# A helical minibinder on endonuclease YncB

The binder covered a mixed surface of endonuclease YncB, a thermonuclease-family protein from Pseudomonadota. Strands and loops brought arginines and acidic side chains close together, alongside an exposed isoleucine and tyrosine, while a helix near the C-terminus completed the site.

Target sequence: MAVAQYDWSGNAGRMGDEAATPAPIANSRNISGRATVIDGDTLAVAGHRARIRLFGIDAPESSQPCLDGKGRRYDCGGRATASLAQLIGRDGNVVCRTKDVDAYQRLVAECGTAAGVSLNREMVRAGWAIDYVRYSGGRYSVEQRDARIARRGLWAGTFDAPAEWRQRSLK

Starting design, 66 residues: MTYEELMKALEEAIKEVDIEKMKAAFKKYADAVEAGELSPEQELKLDKVISEGEDRIDEAEAAAAQ

The predicted pose of the binder on its target:
Amino acid sequence: MAVAQYDWSGNAGRMGDEAATPAPIANSRNISGRATVIDGDTLAVAGHRARIRLFGIDAPESSQPCLDGKGRRYDCGGRATASLAQLIGRDGNVVCRTKDVDAYQRLVAECGTAAGVSLNREMVRAGWAIDYVRYSGGRYSVEQRDARIARRGLWAGTFDAPAEWRQRSLK
Amino acid sequence: MTYEELMKALEEAIKEVDIEKMKAAFKKYADAVEAGELSPEQELKLDKVISEGEDRIDEAEAAAAQ
């Protein structure tokens, strides 16, 4: 089944950055297919070997614990993984627009469903990822604020920013 | 390489914060996938370790550069 290309709102109006020559990574501008969720900000797409890192968001690591609203430890990485799977839904199809390729050849992308649901944005809105401002420039800050005020996901309890957790767990 | 050998190589690269070892381990993983040597469950488990390891090494590299 062919999935129509979508331009998820929130990034509209930046159509002027197309080069006159083919882009050096044109082979991955739009990737679509059935997704396998690896963790809360990483997925693979059937038929494509490169893994996809969701642009501009940071989800808890698979090994990262959090505290819930009662101060009990829980598997927030597993919850973030499950949340991404739920957003994708049972048909499992995603459409990703590649923004960059990192040092590990992961495609750094904005992804969504055929219905136009942005996975990046909705993971932050659900409170299972945070706005990774270093890369996003604050693109998901409104969604993060909404999640925090509503005490969704991670915001229902206590957690370390995933980047801080990664730095601390390596020491 | 077997599943256990790949996992050990990945964990070692992550513990040592060694980007070149991480890239080498990923290449061996990709070769094993191409050869059909891993179950889908094993691939998923290795992909999770790879994803976490890449993010951890990136954060360590950024911290060291400051």
């Amino acid at each position: 089944m062919a999935v129509a290309q979508y331009d998820w709102s929130g990034n509209a109006g930046r159509m002027g950055d197309e080069a006159a020559t083919p882009a050096p990574i044109a082979n991955s501008r739009n990737i679509s297919g059935r997704a396998t969720v690896i963790d809360g900000d990483t997925l693979a797409v059937a038929g494509h070997r490169a893994r996809i890192r969701l642009f501009g968001i940071d989800a808890p690591e698979s090994s990262q614990p959090c505290l819930d609203g009662k101060g009990r430890r829980y598997d927030c990485g597993g919850r973030a993984t499950a949340s991404l799977a739920q957003l994708i839904g049972r048909d499992g199809n995603v459409v990703c627009r590649t923004k960059d390729v990192d040092a590990y050849q992961r495609l750094v992308a904005e992804c969504g469903t055929a219905a136009g649901v942005s996975l990046n944005r909705e993971m932050v809105r659900a409170g299972w990822a945070i706005d990774y401002v270093r890369y996003s420039g604050g693109r998901y800050s409104v969604e993060q604020r909404d999640a925090r005020i509503a005490r969704r996901g991670l915001w229902a309890g206590t957690f370390d920013a995933p980047a801080e957790w990664r730095q601390r767990s390596l020491k | 390489m077997t599943y256990e050998e790949l996992m050990k190589a990945l964990e070692e690269a992550i513990k040592e914060v060694d980007i070149e070892k991480m890239k080498a381990a990923f290449k061996k993983y990709a070769d094993a996938v191409e050869a059909g040597e891993l179950s889908p469950e094993q691939e998923l488990k290795l992909d999770k370790v790879i994803s976490e390891g890449e993010d951890r090494i990136d954060e360590a590299e950024a911290a060291a550069a400051q």

All structures and binding outcomes here came from computation, not from experiment.

The binder's third helix supplied most of the starting interface, reaching target Ile38, Arg53, Arg106 and Arg166, among others. Its second helix lay against target Arg51 and Tyr104. Each variant was made by editing the incumbent, the best binder so far, and was compared with it.

## 1. p.Ala60Thr

The p.Ala60Thr variant was predicted to bind about as well as the starting design. Ala60, late in the binder's third helix, had only grazed target Leu170, and threonine made no lasting contact. The position appeared peripheral, and alanine stayed.

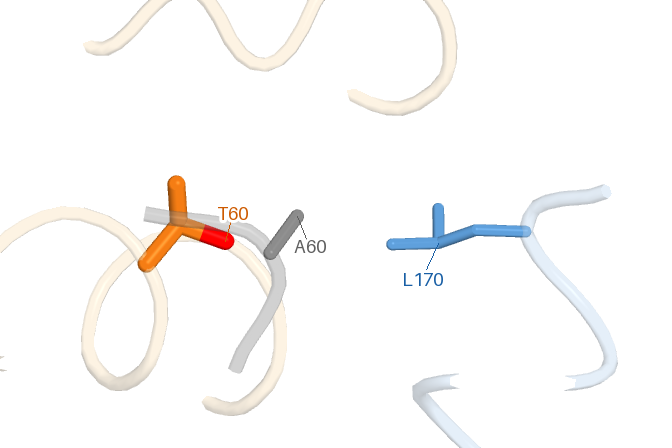
The p.Ala60Thr edit near target Leu170, with the old side chain gray, the new one orange and the target blue. Only one of the repeated predictions is pictured each time, with dashes for its possible hydrogen bonds; the text follows the consensus of the predictions, so the two can differ.

## 2. p.Asp47Leu

With p.Asp47Leu, modelled binding was stronger than the incumbent's. Both side chains rested on target Ile38 from the third helix, but leucine probably suited that hydrocarbon neighbour better than a carboxylate, which is costly to strip of water. Elsewhere, binder Lys23 reached target Ala103 and binder Arg56 paired with target Glu61, while binder Glu34 lost its salt bridge to target Arg49. This variant became the incumbent.

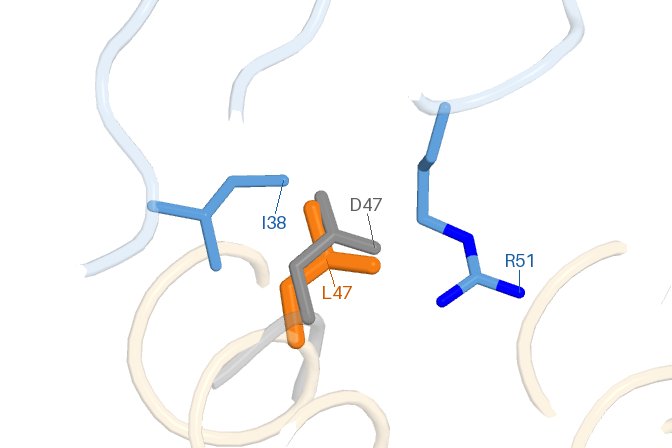
The p.Asp47Leu edit with target Ile38 and Arg51.

## 3. p.Lys48Ile

The p.Lys48Ile edit was computed to be strongly affinity-reducing. In the third helix, Lys48 had lain against target Ile38 and hydrogen-bonded to its backbone. An isoleucine side chain cannot make that bond, a possible cause, although the variant could not be placed reliably on the target. Lysine was retained.

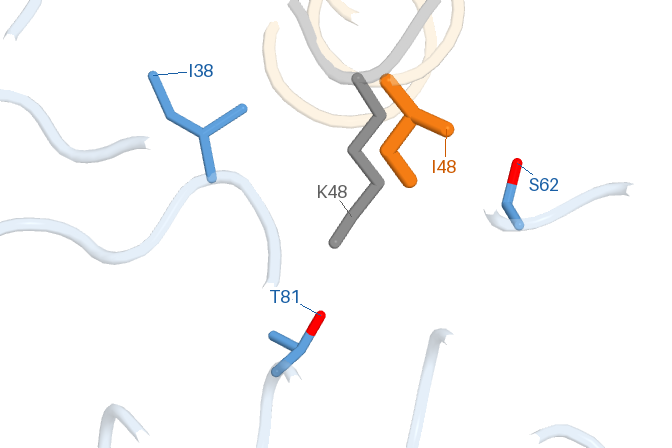
The p.Lys48Ile edit, overlaid on the earlier pose, with target Ile38, Ser62 and Thr81.

## 4. p.Glu54Ser

After p.Glu54Ser, the binder was expected to hold the target far more loosely than the incumbent did. Glu54, midway along the third helix, had formed salt bridges with target Arg51 and Arg106 and leaned on target Tyr104. No trustworthy complex emerged for serine, which presumably lacked the charge and reach to serve both arginines. The edit was dropped.

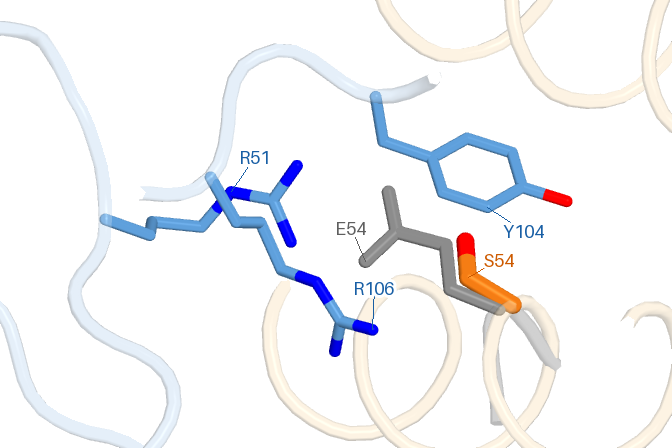
The p.Glu54Ser edit, overlaid on the earlier pose, with target Arg51, Tyr104 and Arg106.

## 5. p.Leu44Trp

The p.Leu44Trp variant bound far worse in the prediction. Leu44, early in the third helix, had only brushed target Val37 and Ile38. Light contact need not mean spare room, and the indole may have been too bulky, but the binding geometry was too uncertain to tell. Leucine stayed.

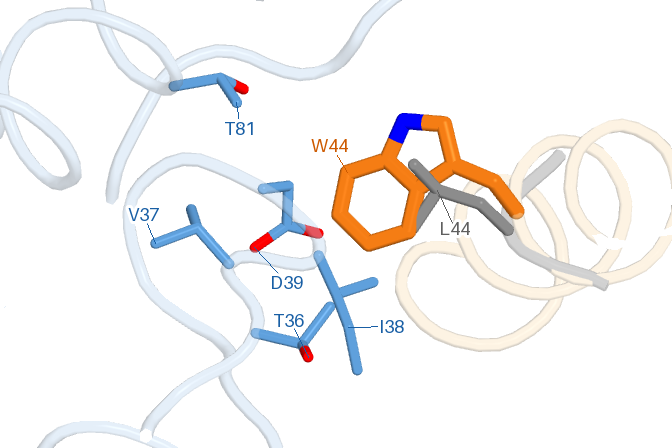
The p.Leu44Trp edit, overlaid on the earlier pose, near target Val37, Ile38 and Thr81.

## 6. p.Glu52Val

For p.Glu52Val, computed binding was much weaker than the incumbent's. Glu52, in the third helix, had packed against target Glu61 despite their like charges, and had hydrogen-bonded to target Ser62. Valine gave no dependable binding arrangement. Its inability to make that bond, and its lower helix propensity, may have outweighed any relief from repulsion. The incumbent stood.

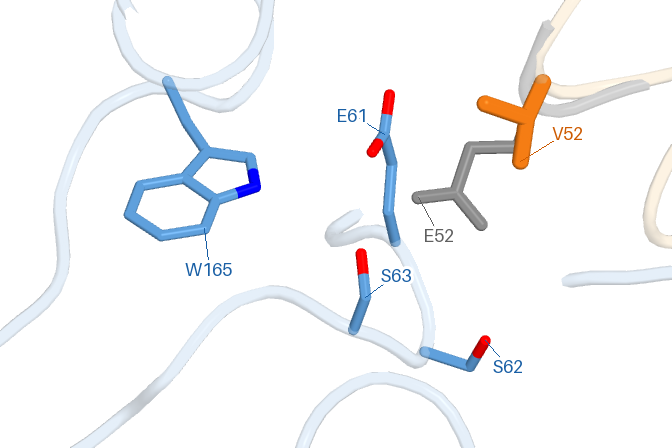
The p.Glu52Val edit with target Glu61, Ser62, Ser63 and Trp165.

## 7. p.Ser51Thr

The p.Ser51Thr edit was predicted to be roughly affinity-neutral. Binder Ser51, in the third helix, had hydrogen-bonded to target Asp39 and Thr42. Threonine kept the first bond and nestled against target Ile38 and Thr42, apparently an even trade of polar contact for packing. Serine was kept.

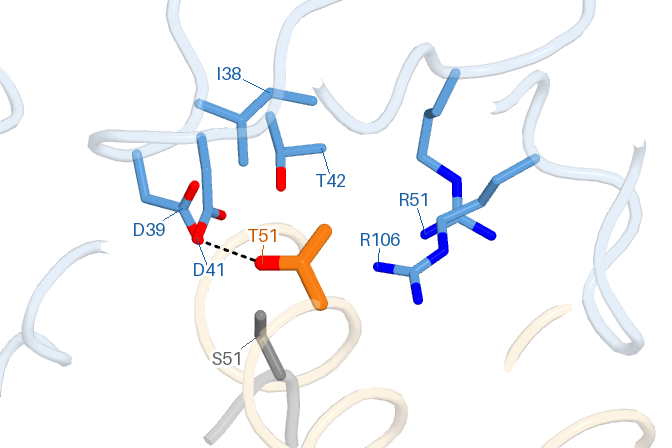
The p.Ser51Thr edit near target Ile38, Asp39 and Thr42.

## 8. p.Arg56Phe

After p.Arg56Phe, the modelled binder held the target more tightly than the incumbent did. From the third helix, Arg56 had made a salt bridge to target Glu61, a hydrogen bond to target Ser63, and contacts with target Trp165 and Arg166. Phenylalanine instead lay along Arg166, Ser169 and Leu170 of the target helix, and binder Ala60 also met Leu170. An uncharged ring plausibly suited this partly nonpolar patch better than one arginine beside another. The edit was carried forward.

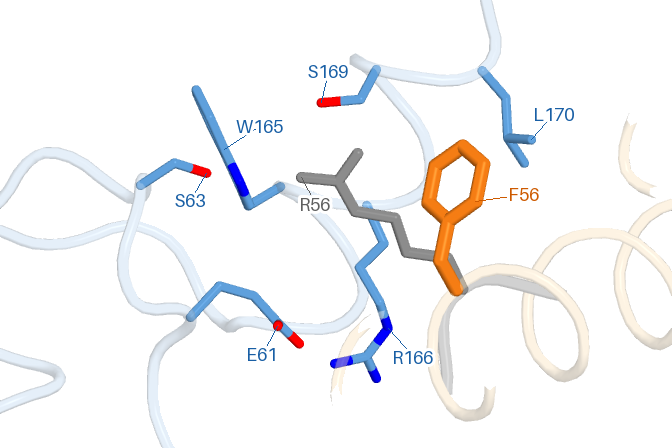
The p.Arg56Phe edit near target Glu61, Arg166, Ser169 and Leu170.

## 9. p.Asp55Asn

The p.Asp55Asn variant was predicted to bind far worse. Asp55, in the third helix, had formed salt bridges with target Arg53 and Arg106, despite sitting near target Asp41, Asp58 and Glu61. Asparagine hydrogen-bonded to Glu61 but lost both bridges; the binder shifted, and its Phe56 left target Leu170. Since the two side chains are similar in size, charge was the likely requirement. Aspartate stayed.

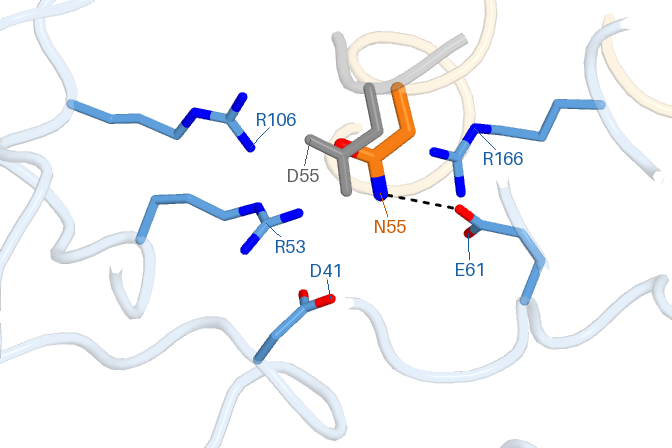
The p.Asp55Asn edit near target Arg53, Glu61 and Arg106.

## 10. p.Met22Leu

With p.Met22Leu, computed binding was about as strong as the incumbent's. Met22, in the second helix, had rested on target Tyr104, which leucine scarcely reached. Close packing from this position therefore seemed to matter little. The edit was not adopted.

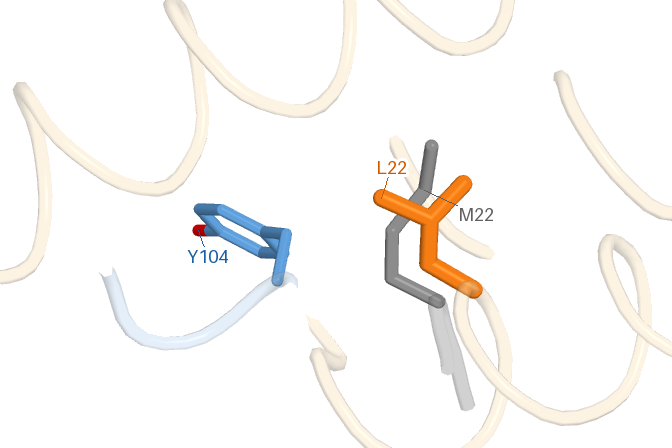
The p.Met22Leu edit beside target Tyr104.

## 11. p.Ser51Ala and p.Glu59Pro

Together, p.Ser51Ala and p.Glu59Pro were affinity-reducing in the model. Alanine preserved serine's contact with target Thr42. Binder Glu59 had made salt bridges to target Arg134 and Arg166 and hydrogen bonds to target Tyr132 and Gln167, whereas proline met only target Ala103. Binder Asp58 also lost its bridge to target Arg106. These losses, and proline's tendency to distort a helix, could explain the result, though neither edit was tested alone. Both were discarded.

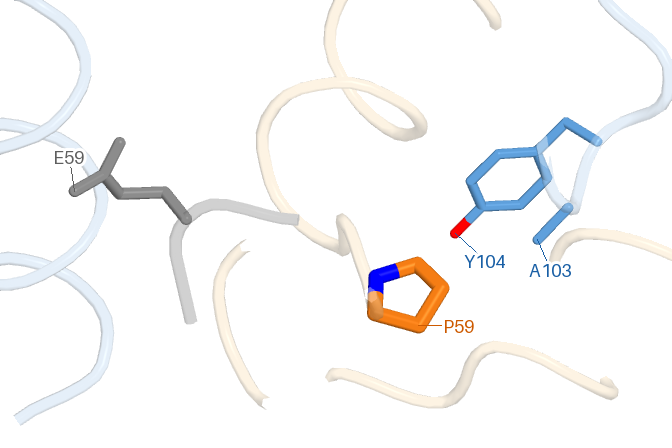
The p.Glu59Pro edit with target Ala103 and Tyr104, the old binder overlaid on the new pose.

## 12. p.Asp55Glu and p.Ile57Trp

After p.Asp55Glu and p.Ile57Trp, the predicted hold on the target was far looser than the incumbent's. Binder Asp55 had engaged target Arg53 and Arg106, while Ile57, on the same helix, had skimmed target Tyr104. The longer acid may have fitted poorly, or tryptophan may have crowded the interface; with no credible complex, the cause remained open. Neither edit was kept.

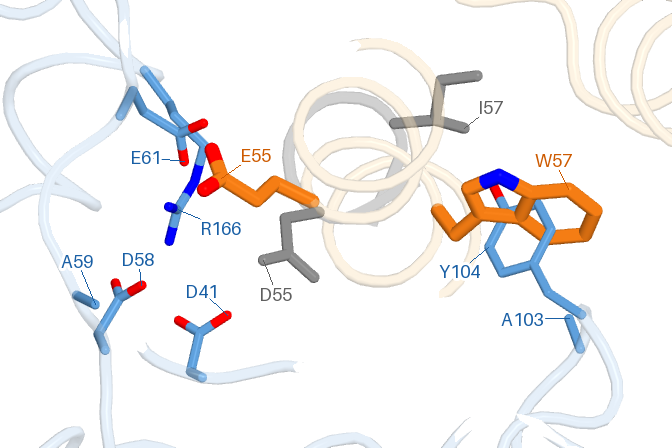
The p.Asp55Glu and p.Ile57Trp edits, overlaid on the earlier pose, near target Asp41, Glu61, Tyr104 and Arg166.

## 13. p.Ser51Tyr and p.Glu59Arg

The variant combining p.Ser51Tyr and p.Glu59Arg was computed to bind far worse. Its position on the target was unresolved. Tyrosine might have overfilled serine's place beside target Thr42, and arginine reversed a charge that had paired with target Arg134 and Arg166. Either could have been responsible, and the incumbent stood.

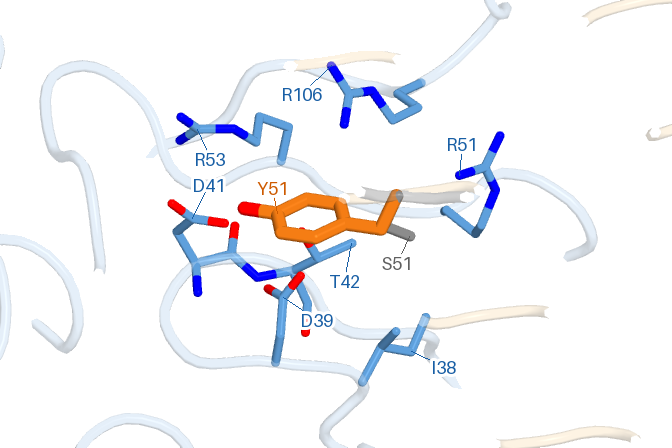
The p.Ser51Tyr edit, overlaid on the earlier pose, near target Asp39, Thr42 and Arg51.

## 14. p.Ser51Asp

For p.Ser51Asp, modelled binding was much weaker than the incumbent's. Aspartate kept the contact with target Thr42 and even added a salt bridge to target Arg51, so the contacts did not explain the loss. One possibility was the cost of confining a carboxylate near target Asp39. Serine remained.

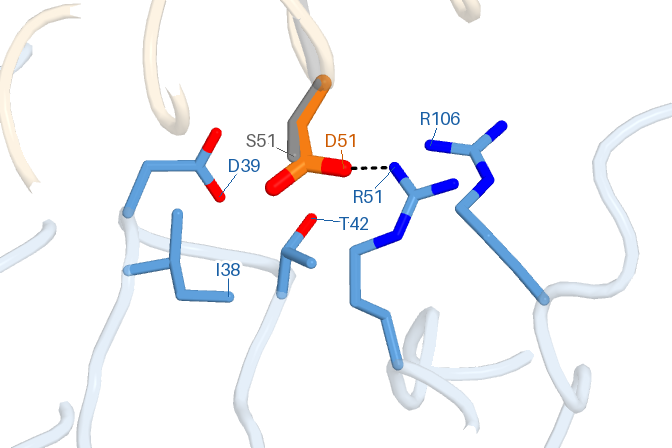
The p.Ser51Asp edit near target Asp39, Thr42 and Arg51, the old binder overlaid on the new pose.

## 15. p.Ile19Ser and p.Ala30Glu

The second-helix pair p.Ile19Ser and p.Ala30Glu was predicted to be affinity-enhancing. Serine touched target Tyr104, as isoleucine had. Glutamate just reached target Arg49, perhaps adding a weak attraction where alanine had made no stable contact. Binder Ile14, Lys23 and Glu52 gained contacts with target Leu170, Tyr104 and Arg166, respectively, while some others lapsed, including the hydrogen bond from binder Glu59 to target Gln167. Neither edit could be credited alone, and both entered the incumbent.

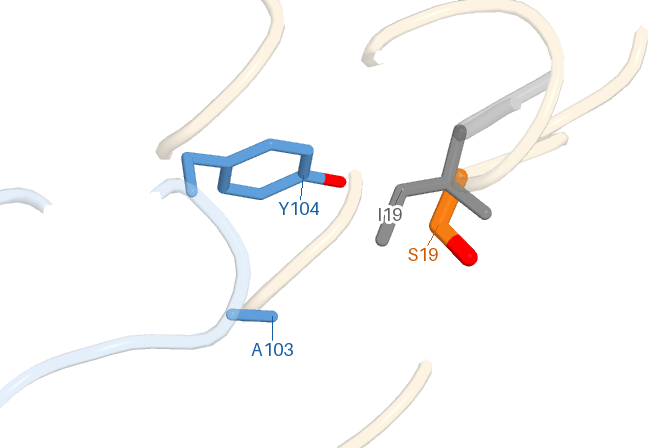
The p.Ile19Ser edit with target Ala103 and Tyr104.

## 16. p.Glu52Pro and p.Glu59Gly

After p.Glu52Pro and p.Glu59Gly, the binder was expected to grip far more loosely than the incumbent. Binder Glu52 had hydrogen-bonded to target Ser63, and binder Glu59 had engaged target Tyr132 and Arg166. The variant could not be positioned with confidence. Besides removing both carboxylates, proline and glycine probably destabilized the third helix. The pair was set aside.

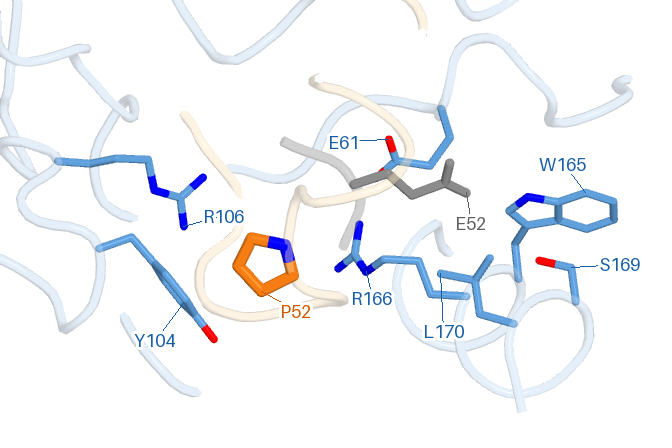
The p.Glu52Pro edit, overlaid on the earlier pose, near target Glu61, Arg166 and Leu170.

## 17. p.Val17Tyr and p.Glu54Val

The variant with p.Val17Tyr and p.Glu54Val was predicted to bind far worse. In a binder loop, Val17 had grazed target Lys171; tyrosine hydrogen-bonded to the backbone of target Ser169 and met target Leu170, which binder Ile14 and Glu52 no longer touched. Binder Val54 still contacted target Tyr104 and Arg106, but the salt bridges to target Arg51 and Arg106 were gone. That loss echoed p.Glu54Ser and was the likelier cause, although tyrosine may have contributed. Neither edit was retained.

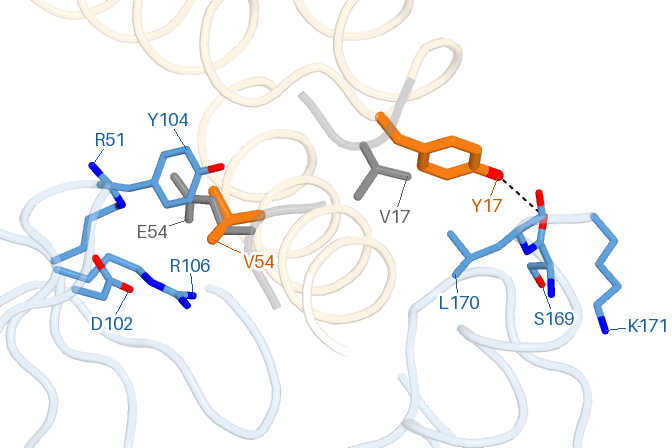
The p.Glu54Val and p.Val17Tyr edits near target Arg51, Tyr104, Arg106, Ser169 and Leu170.

## What the predictions favored

The best design was variant 15, carrying p.Ile19Ser, p.Ala30Glu, p.Asp47Leu and p.Arg56Phe. Its predicted binding was far better than the starting design's, and its interface was modelled with confidence.

Final sequence: MTYEELMKALEEAIKEVDSEKMKAAFKKYEDAVEAGELSPEQELKLLKVISEGEDFIDEAEAAAAQ

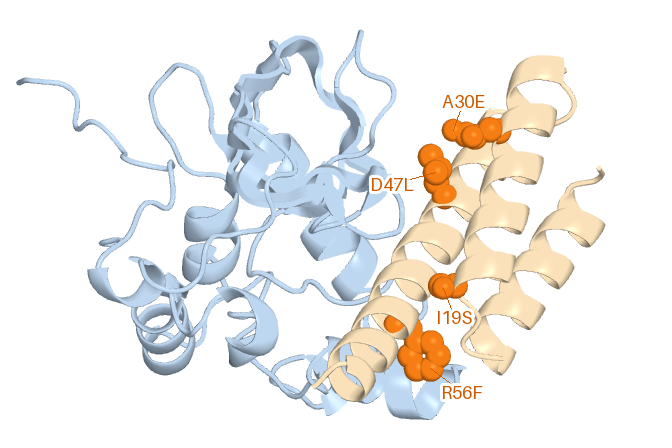
The final complex, with the target pale blue, the binder pale orange and side chains that differ from the start as orange spheres.

The predictions favored a third helix presenting acids to the target's arginines: binder Glu54 to Arg51 and Arg106, binder Asp55 to Arg53 and Arg106, and, on evidence from paired edits only, binder Glu59 to Arg166. They also favored nonpolar packing, with binder Leu47 on target Ile38 and binder Phe56 against the target helix around Leu170.

At other binder positions, they preferred leucine at 44, lysine at 48, glutamate at 52 and a small, neutral hydroxyl side chain at 51. On the second helix, position 22 accepted methionine or leucine, and Ser19 and Glu30 were favored as a pair. The changes to avoid, by these predictions, were loss of charge at 54 or 55, β-branched hydrophobic residues at 48 or 52, tryptophan at 44, aspartate at 51 and, less certainly, proline or glycine within the third helix.